Student: The target is an SRPBCC family protein from Mycobacteriaceae.

Target sequence: MILFERSFAYTPTLIWQVMVDPDLWSLQTNGFRPEVGCQYRITHPAIMGTRLLGTGDCTVVAADPGRLLAVEFVGAVREGDPARWTISHGLAATDGGTTVLTTHLDGVDIHDQSERVLLRIVTDSTARSLHLLNERLHTRH

Starting minibinder: MEAKELLELIEDQVDEEVLKQLSSEEVVEALKYYFKNNQFGVNPGESISRFFEVGDKEYKLKAEVEGDKLKLTIYENGKEKEELFFPL

This is the structural model for those sequences.
């Protein structure tokens, strides 16, 4: 599913440089590098009434400068199958001198109550990170 | 059902059968409520879109600066359903 699409008046290279800063992504801390095979852990609140344990193990599965950052997320659960998602951020320059950033989320089971709760958490966190990305682009340039 | 309650069902993906039965008008009003109660933060020459899955349909909320106003466009399955203007 597509979560967000955002147009910026900056080049894909510049957006990439800001986008891969570990401090941008509140859910992408402690050991994130924009390198395929990089593994790191994120934390989120554990929510009463769900299977969620509040951690996720991430693996960078694509890191193509100025084009694509993709991460496989495995959400820790106390029972059953974990949430296994791919979160990707694609960059595409337009003919009009803008760059479109598209955030895509794949693998969500909307029939699982715990995965629906996690979807809301990740969507809200992504919205905050994209807002911060916009602020940093504006401040640097 | 009020726009706020519909929006909560949409955002949390609860009650799939209710979501499939919502009219385009009901969804549009819920997404207008979302827009009025959230800050999109958009600059001149730039845009932001948020996507929602509602049953078997895809909705897109696009915000962009047009002149001295903020333009909101709501799409259902890629077709424009609503266009609104707000002061900046």
């Amino acid at each position: 599913m597509i979560l967000f699409e955002r147009s910026f008046a900056y080049t894909p290279t510049l957006i990439w440089q800001v986008m891969v800063d570990p401090d941008l992504w509140s859910l992408q801390t402690n050991g994130f590098r924009p390198e395929v095979g990089c593994q790191y852990r994120i934390t989120h609140p554990a929510i009463m009434g769900t299977r969620l344990l509040g951690t996720g193990d991430c693996t960078v599965v694509a890191a193509d400068p100025g084009r694509l950052l993709a991460v496989e997320f495995v959400g820790a659960v106390r029972e059953g199958d974990p949430a296994r998602w791919t979160i990707s951020h694609g960059l595409a320059a337009t003919d009009g001198g803008t760059t479109v950033l598209t955030t895509h989320l794949d693998g969500v089971d909307i029939h699982d109550q715990s995965e629906r709760v996690l979807l809301r958490i990740v969507t809200d966190s992504t919205a905050r990170s994209l807002h911060l990305l916009n602020e940093r682009l504006h401040t640097r340039h | 059902m009020e726009a706020k309650e519909l929006l909560e069902l949409i955002e949390d993906q609860v009650d799939e059968e209710v979501l499939k039965q919502l009219s385009s008008e009901e969804v549009v009003e819920a997404l207008k409520y979302y827009f009025k109660n959230n800050q999109f933060g958009v600059n001149p020459g730039e845009s932001i879109s948020r996507f929602f899955e509602v049953g078997d349909k895809e909705y897109k909320l696009k915000a962009e600066v047009e002149g001295d106003k903020l333009k909101l466009t709501i799409y259902e399955n890629g077709k424009e359903k609503e266009e609104l203007f707000f002061p900046l």

Every structure and outcome discussed here is a prediction, and none comes from measurement.

What happens with the replacement F51L, in the binder's first strand?

Tutor: Predicted binding is weaker than for the starting design, which remains the reference, the best design so far. Binder F51 lies against target I2, L3, F4 and E5. Leucine keeps the backbone hydrogen bond to L3 but packs against only I2 and F4, so the broader ring probably covers this strand better. A new hydrogen bond from the backbone of binder G41 to target N134 does not make up the difference.

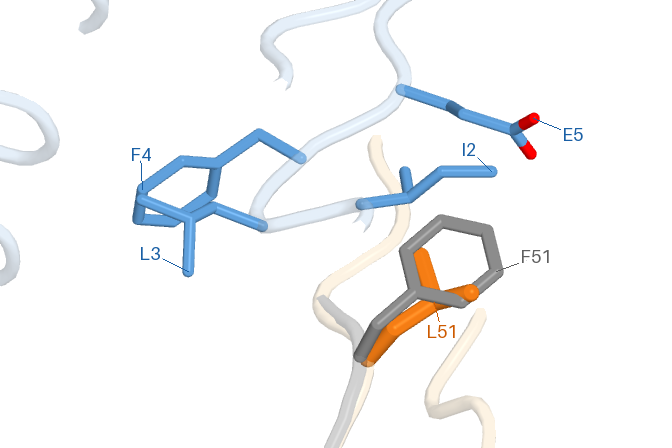
Binder replacement F51L, with the old side chain in gray, the new one in orange, and target I2, L3, F4 and E5 in blue. In every panel, a dashed line is a polar contact in that particular model; a bond that most other predictions lack is treated as absent in the text.

Student: What about R50I, next door on that strand?

Tutor: It is predicted to impair binding severely. Binder R50 rests against target F4, whereas the mutant cannot be placed reliably on the target. Arginine's long chain and flat, charged tip may suit an aromatic neighbor better than a short, branched side chain does.

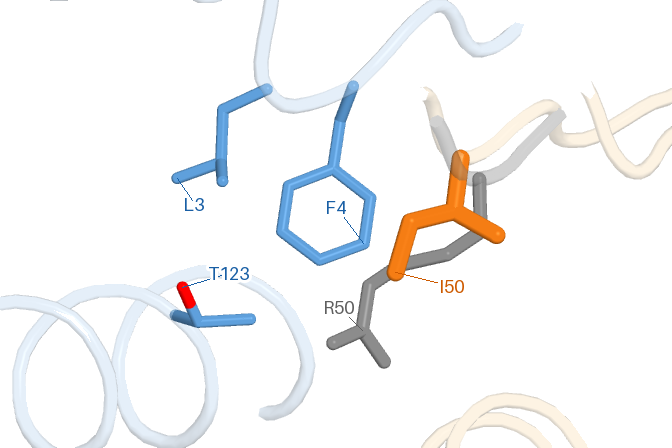
Binder replacement R50I, shown with target L3, F4 and T123.

Student: How does E11F, in the first helix, fare?

Tutor: Predicted binding is much weaker. Binder E11 lies against target R120 and forms a salt bridge with it. Phenylalanine keeps the contact but cannot pair with the charge. The salt bridge seems to be worth more than any relief from the repulsion between E11 and nearby target D124.

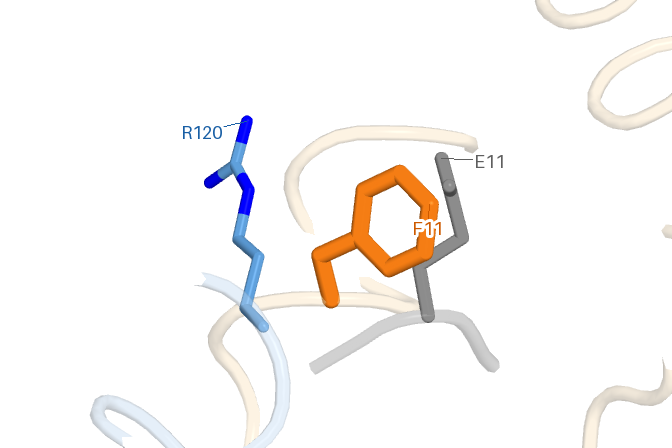
Binder replacement E11F beside target R120.

Student: And E46M, in the loop before the first strand?

Tutor: This replacement is predicted to impair binding. Binder E46 sits against target S7, F8 and A9 and hydrogen-bonds to the A9 backbone. Methionine touches target S7, F8 and Y10 but loses that bond, suggesting that nonpolar contact cannot fully replace a polar anchor.

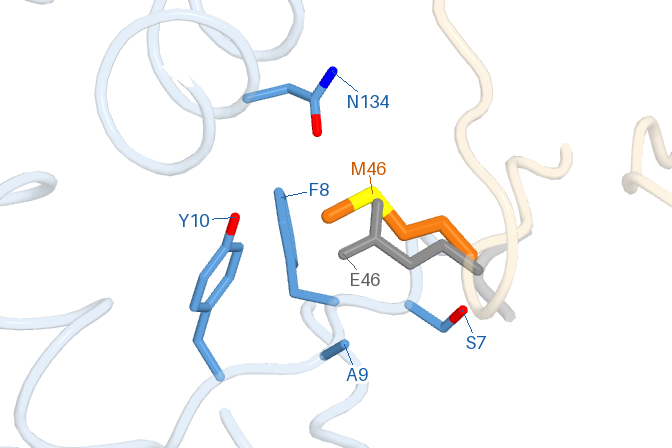
Binder replacement E46M among target S7, F8, A9, Y10 and N134.

Student: What does tryptophan do at binder position 50, in R50W?

Tutor: It leaves predicted binding far weaker. As with isoleucine, no dependable arrangement of the complex emerges, so I cannot say what replaces arginine's contact with target F4. Neither hydrophobic residue substitutes for it, which hints that its charge or flexibility matters.

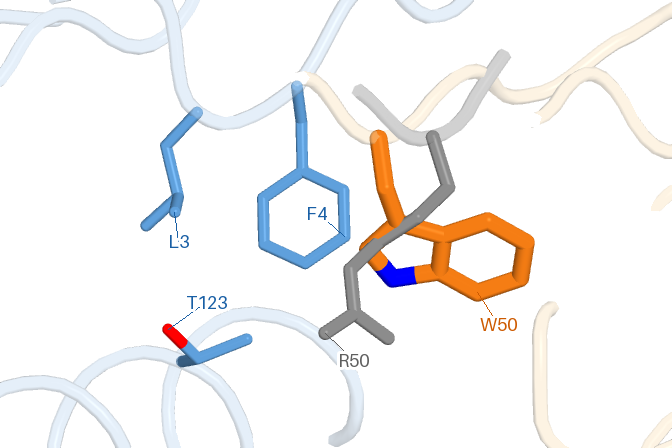
Binder replacement R50W, shown with target L3, F4 and T123.

Student: How does F51N compare with the reference?

Tutor: Binding is predicted to be greatly impaired. The ring that covers target I2 through E5 is gone, and the mutant's placement is too uncertain to read contacts from. Small, polar asparagine costs more than leucine does, consistent with a need for a broad nonpolar surface here.

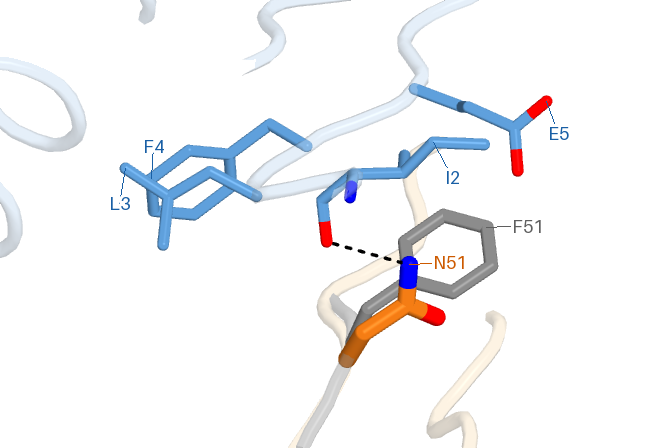
Binder replacement F51N alongside target I2, L3, F4 and E5.

Student: What about S47Q, earlier in the same strand?

Tutor: The mutant has weaker predicted binding. Binder S47 pairs with target S7 through their backbones. Glutamine keeps that pairing, and its backbone gains a further hydrogen bond to S7, so the local contacts do not explain the outcome. Binder E46 does lose its packing against target A9, so the longer side chain may disturb the adjoining loop.

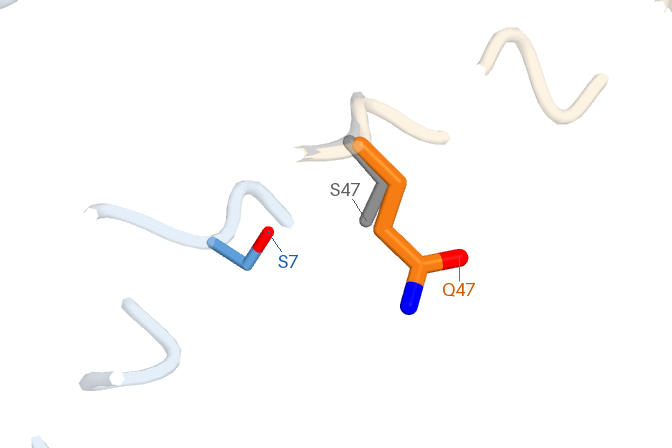
Binder replacement S47Q beside target S7.

Student: What comes of Q13D, in the loop after the first helix?

Tutor: It is predicted to impair binding. Binder Q13 leans on target R116, while aspartate makes no lasting contact with the target. An acid might seem a natural partner for arginine, but this one may be too short to reach. Binder E16 gains a hydrogen bond to target H111 without offsetting the loss.

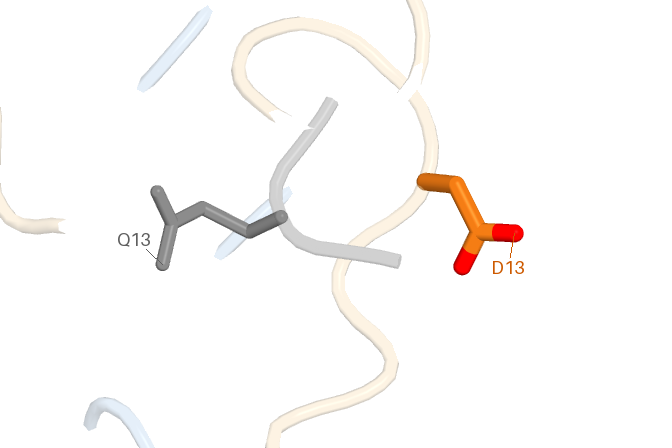
Binder replacement Q13D, with the old binder laid onto the new pose and no target residue close enough to draw.

Student: And E8D, within the first helix?

Tutor: Predicted binding is essentially unchanged, so the starting design is still the reference. Neither acid at binder position 8 keeps in contact with the target, which probably explains why shortening it matters little. The backbone of binder G41 picks up a hydrogen bond to target N134, with no evident benefit.

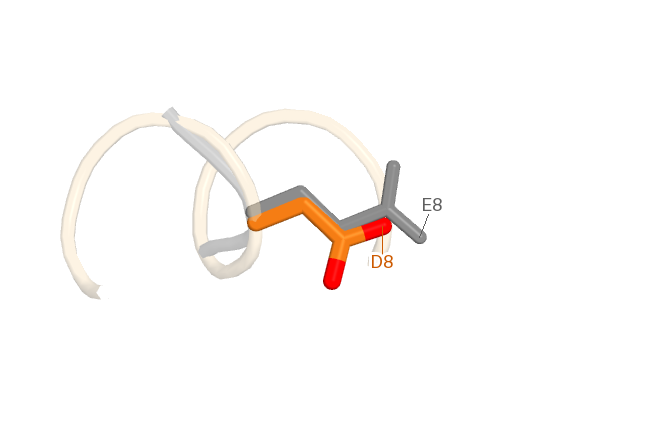
Binder replacement E8D, with no target residue near enough to show.

Student: What is the effect of K60R, in the second strand?

Tutor: There is no appreciable change in predicted binding, and the lysine stays. Both side chains form a salt bridge with target E5, so the positive charge appears to matter more than the group carrying it.

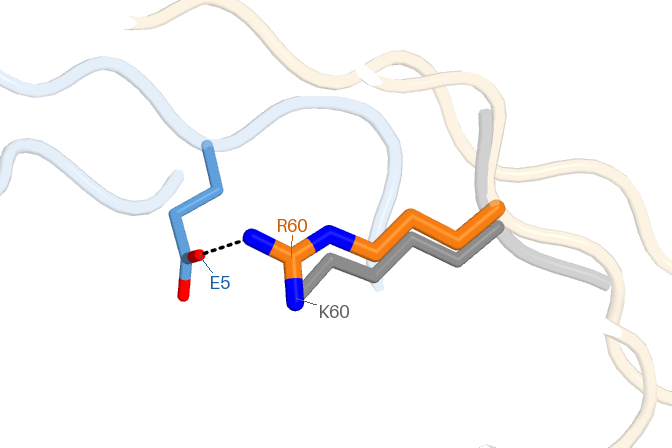
Binder replacement K60R beside target E5.

Student: How about E16L, in the second helix?

Tutor: This replacement is predicted to improve binding, and the mutant becomes the reference. Binder E16 only grazes target H111, whereas leucine settles against both I110 and H111 in a target loop. An uncharged side chain plausibly sits more easily beside nonpolar I110 than a carboxylate, which prefers to stay in water.

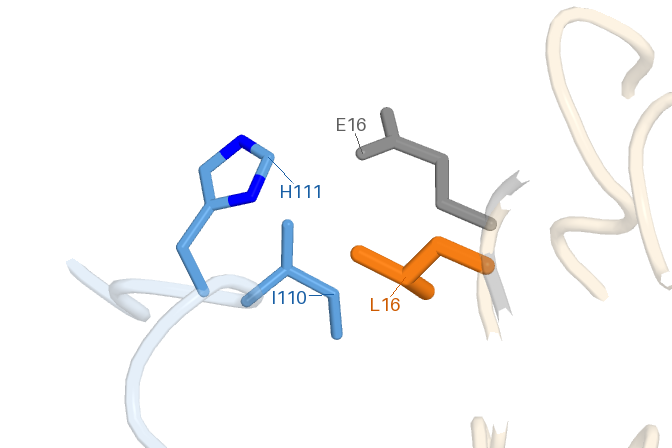
Binder replacement E16L, shown with target I110 and H111.

Student: With L16 in the binder, what does Q13R do?

Tutor: Predicted binding stays about level, so glutamine is retained. In this reference, binder Q13 touches target I110 and R116, and its backbone hydrogen-bonds to R116. Arginine preserves both interactions with R116 and trades I110 for target L119. Unlike aspartate earlier, both longer side chains reach the target, which may be what this position needs.

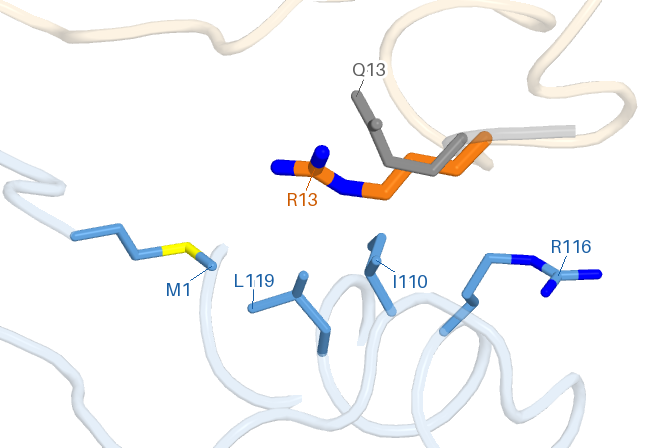
Binder replacement Q13R among target M1, I110, R116 and L119.

Student: And L16Q, back in the second helix?

Tutor: The mutant roughly matches the reference in predicted binding, and L16 is carried forward. Glutamine still lies against target I110, though it loses H111, and the backbone of binder Q13 loses its bond to target R116. The advantage over glutamate may therefore come from shedding the charge or reaching I110, with no strict need for a hydrophobic residue.

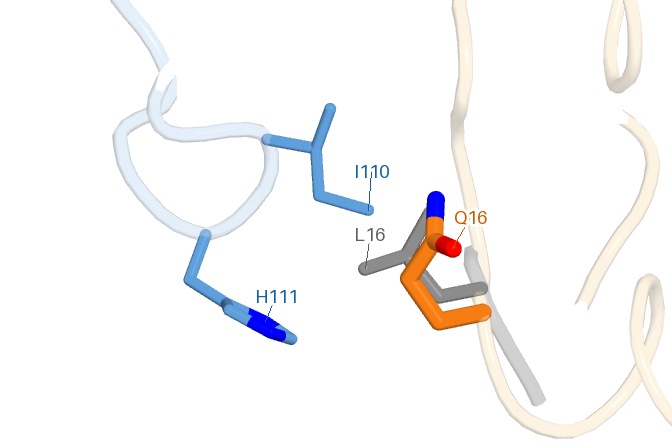
Binder replacement L16Q, shown with target I110 and H111.

Student: What happens with E46I?

Tutor: Predicted binding becomes much weaker. In this reference, binder E46 hydrogen-bonds to target H138 as well as the A9 backbone. Isoleucine makes neither bond and merely brushes target R6, S7, F8, A9 and N134. Binder N43 also loses its packing and hydrogen bond with target H138, and new bonds from binder S47 to target S7 do not compensate. The glutamate may hold this whole loop in position.

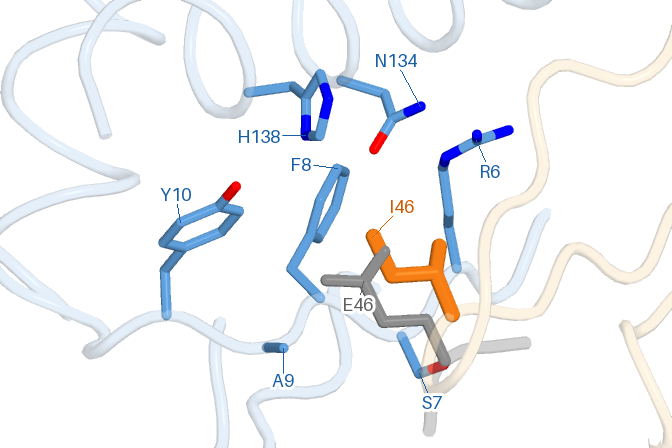
Binder replacement E46I among target R6, S7, F8, A9, Y10, N134 and H138.

Student: What about G41E, also in a binder loop?

Tutor: Predicted binding is stronger, so this mutant, carrying both E16L and G41E, is the new reference. The contacts do not explain why. The backbone of binder G41 hydrogen-bonds to target R6 and N134, while glutamate loses those bonds and sits near the like charge of target E135, changes that would ordinarily look unfavorable.

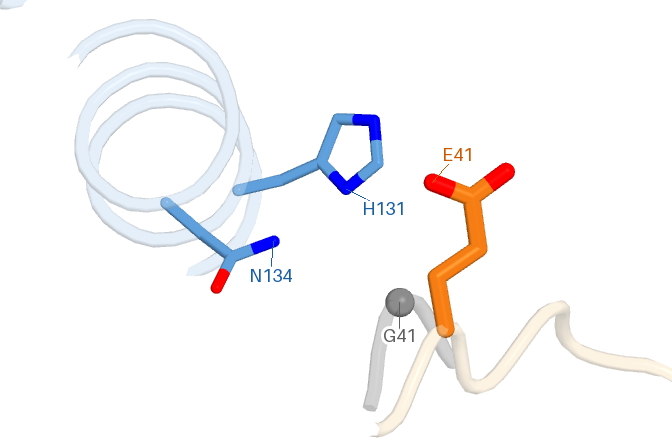
Binder replacement G41E, shown with target H131 and N134.

Student: How does E53D, in the first strand, turn out?

Tutor: It makes little difference to predicted binding and is not kept. Binder E53 rests on target M1, which the shorter aspartate only skims. That contact, at the very start of the target chain, seems to contribute little.

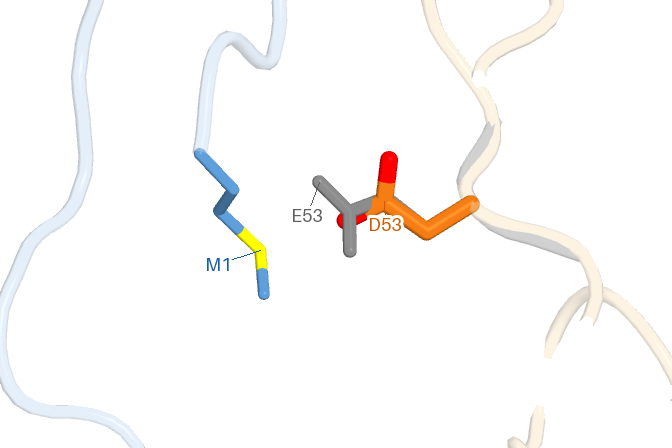
Binder replacement E53D beside target M1.

Student: And E46Q, which turns the acid into an amide?

Tutor: It is predicted to impair binding sharply. Glutamine hydrogen-bonds to target N134 but gives up glutamate's bonds to target A9 and H138 and its packing along S7 to A9. Binder N43 also stops packing against H138. Since glutamine is nearly the same size, and methionine and isoleucine also fall short of their references, the carboxylate itself is probably what suits this site.

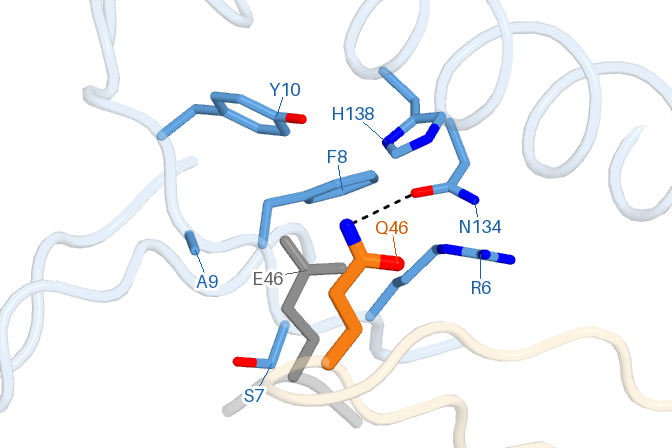
Binder replacement E46Q among target R6, S7, F8, A9, Y10, N134 and H138.

Student: Which design is best overall?

Tutor: The one carrying E16L and G41E. Its predicted binding is stronger than the starting design's, and its interface is modelled with confidence.

Final sequence: MEAKELLELIEDQVDLEVLKQLSSEEVVEALKYYFKNNQFEVNPGESISRFFEVGDKEYKLKAEVEGDKLKLTIYENGKEKEELFFPL

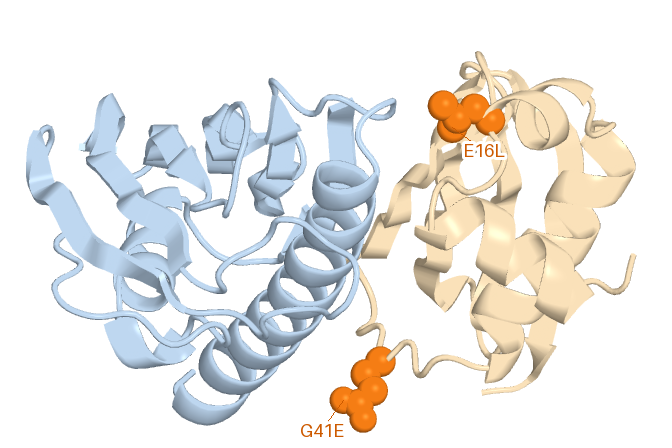
The whole final complex, with the target in pale blue, the binder in pale orange, and the side chains from E16L and G41E as orange spheres.

Student: So what does this target want from a binder?

Tutor: The predictions favor a strand paired with the target's own, with the backbones of binder S47, S49 and F51 bonded to target S7, E5 and L3. Along it, they favor an aromatic ring at binder position 51, arginine at 50 against target F4, and serine over glutamine at 47. Just before it, they favor glutamate at 46, linking the target's A9 backbone to H138. Either lysine or arginine at binder position 60 can pair with target E5.

At the target's helix, the favored design meets R120 with binder E11 and D12, though only E11 is probed by a replacement. Binder position 13 does best with enough length to reach target R116, and position 16 with uncharged leucine or glutamine against target I110. Glutamate is favored over glycine at binder position 41, for reasons that remain unclear, while positions 8 and 53 accept either acid.

For predicted binding, the binder replacements to avoid are those that remove the acid at 11 or 46, put a hydrophobic residue at 50, shorten 13 to aspartate, or give up the ring at 51, especially for a small polar side chain.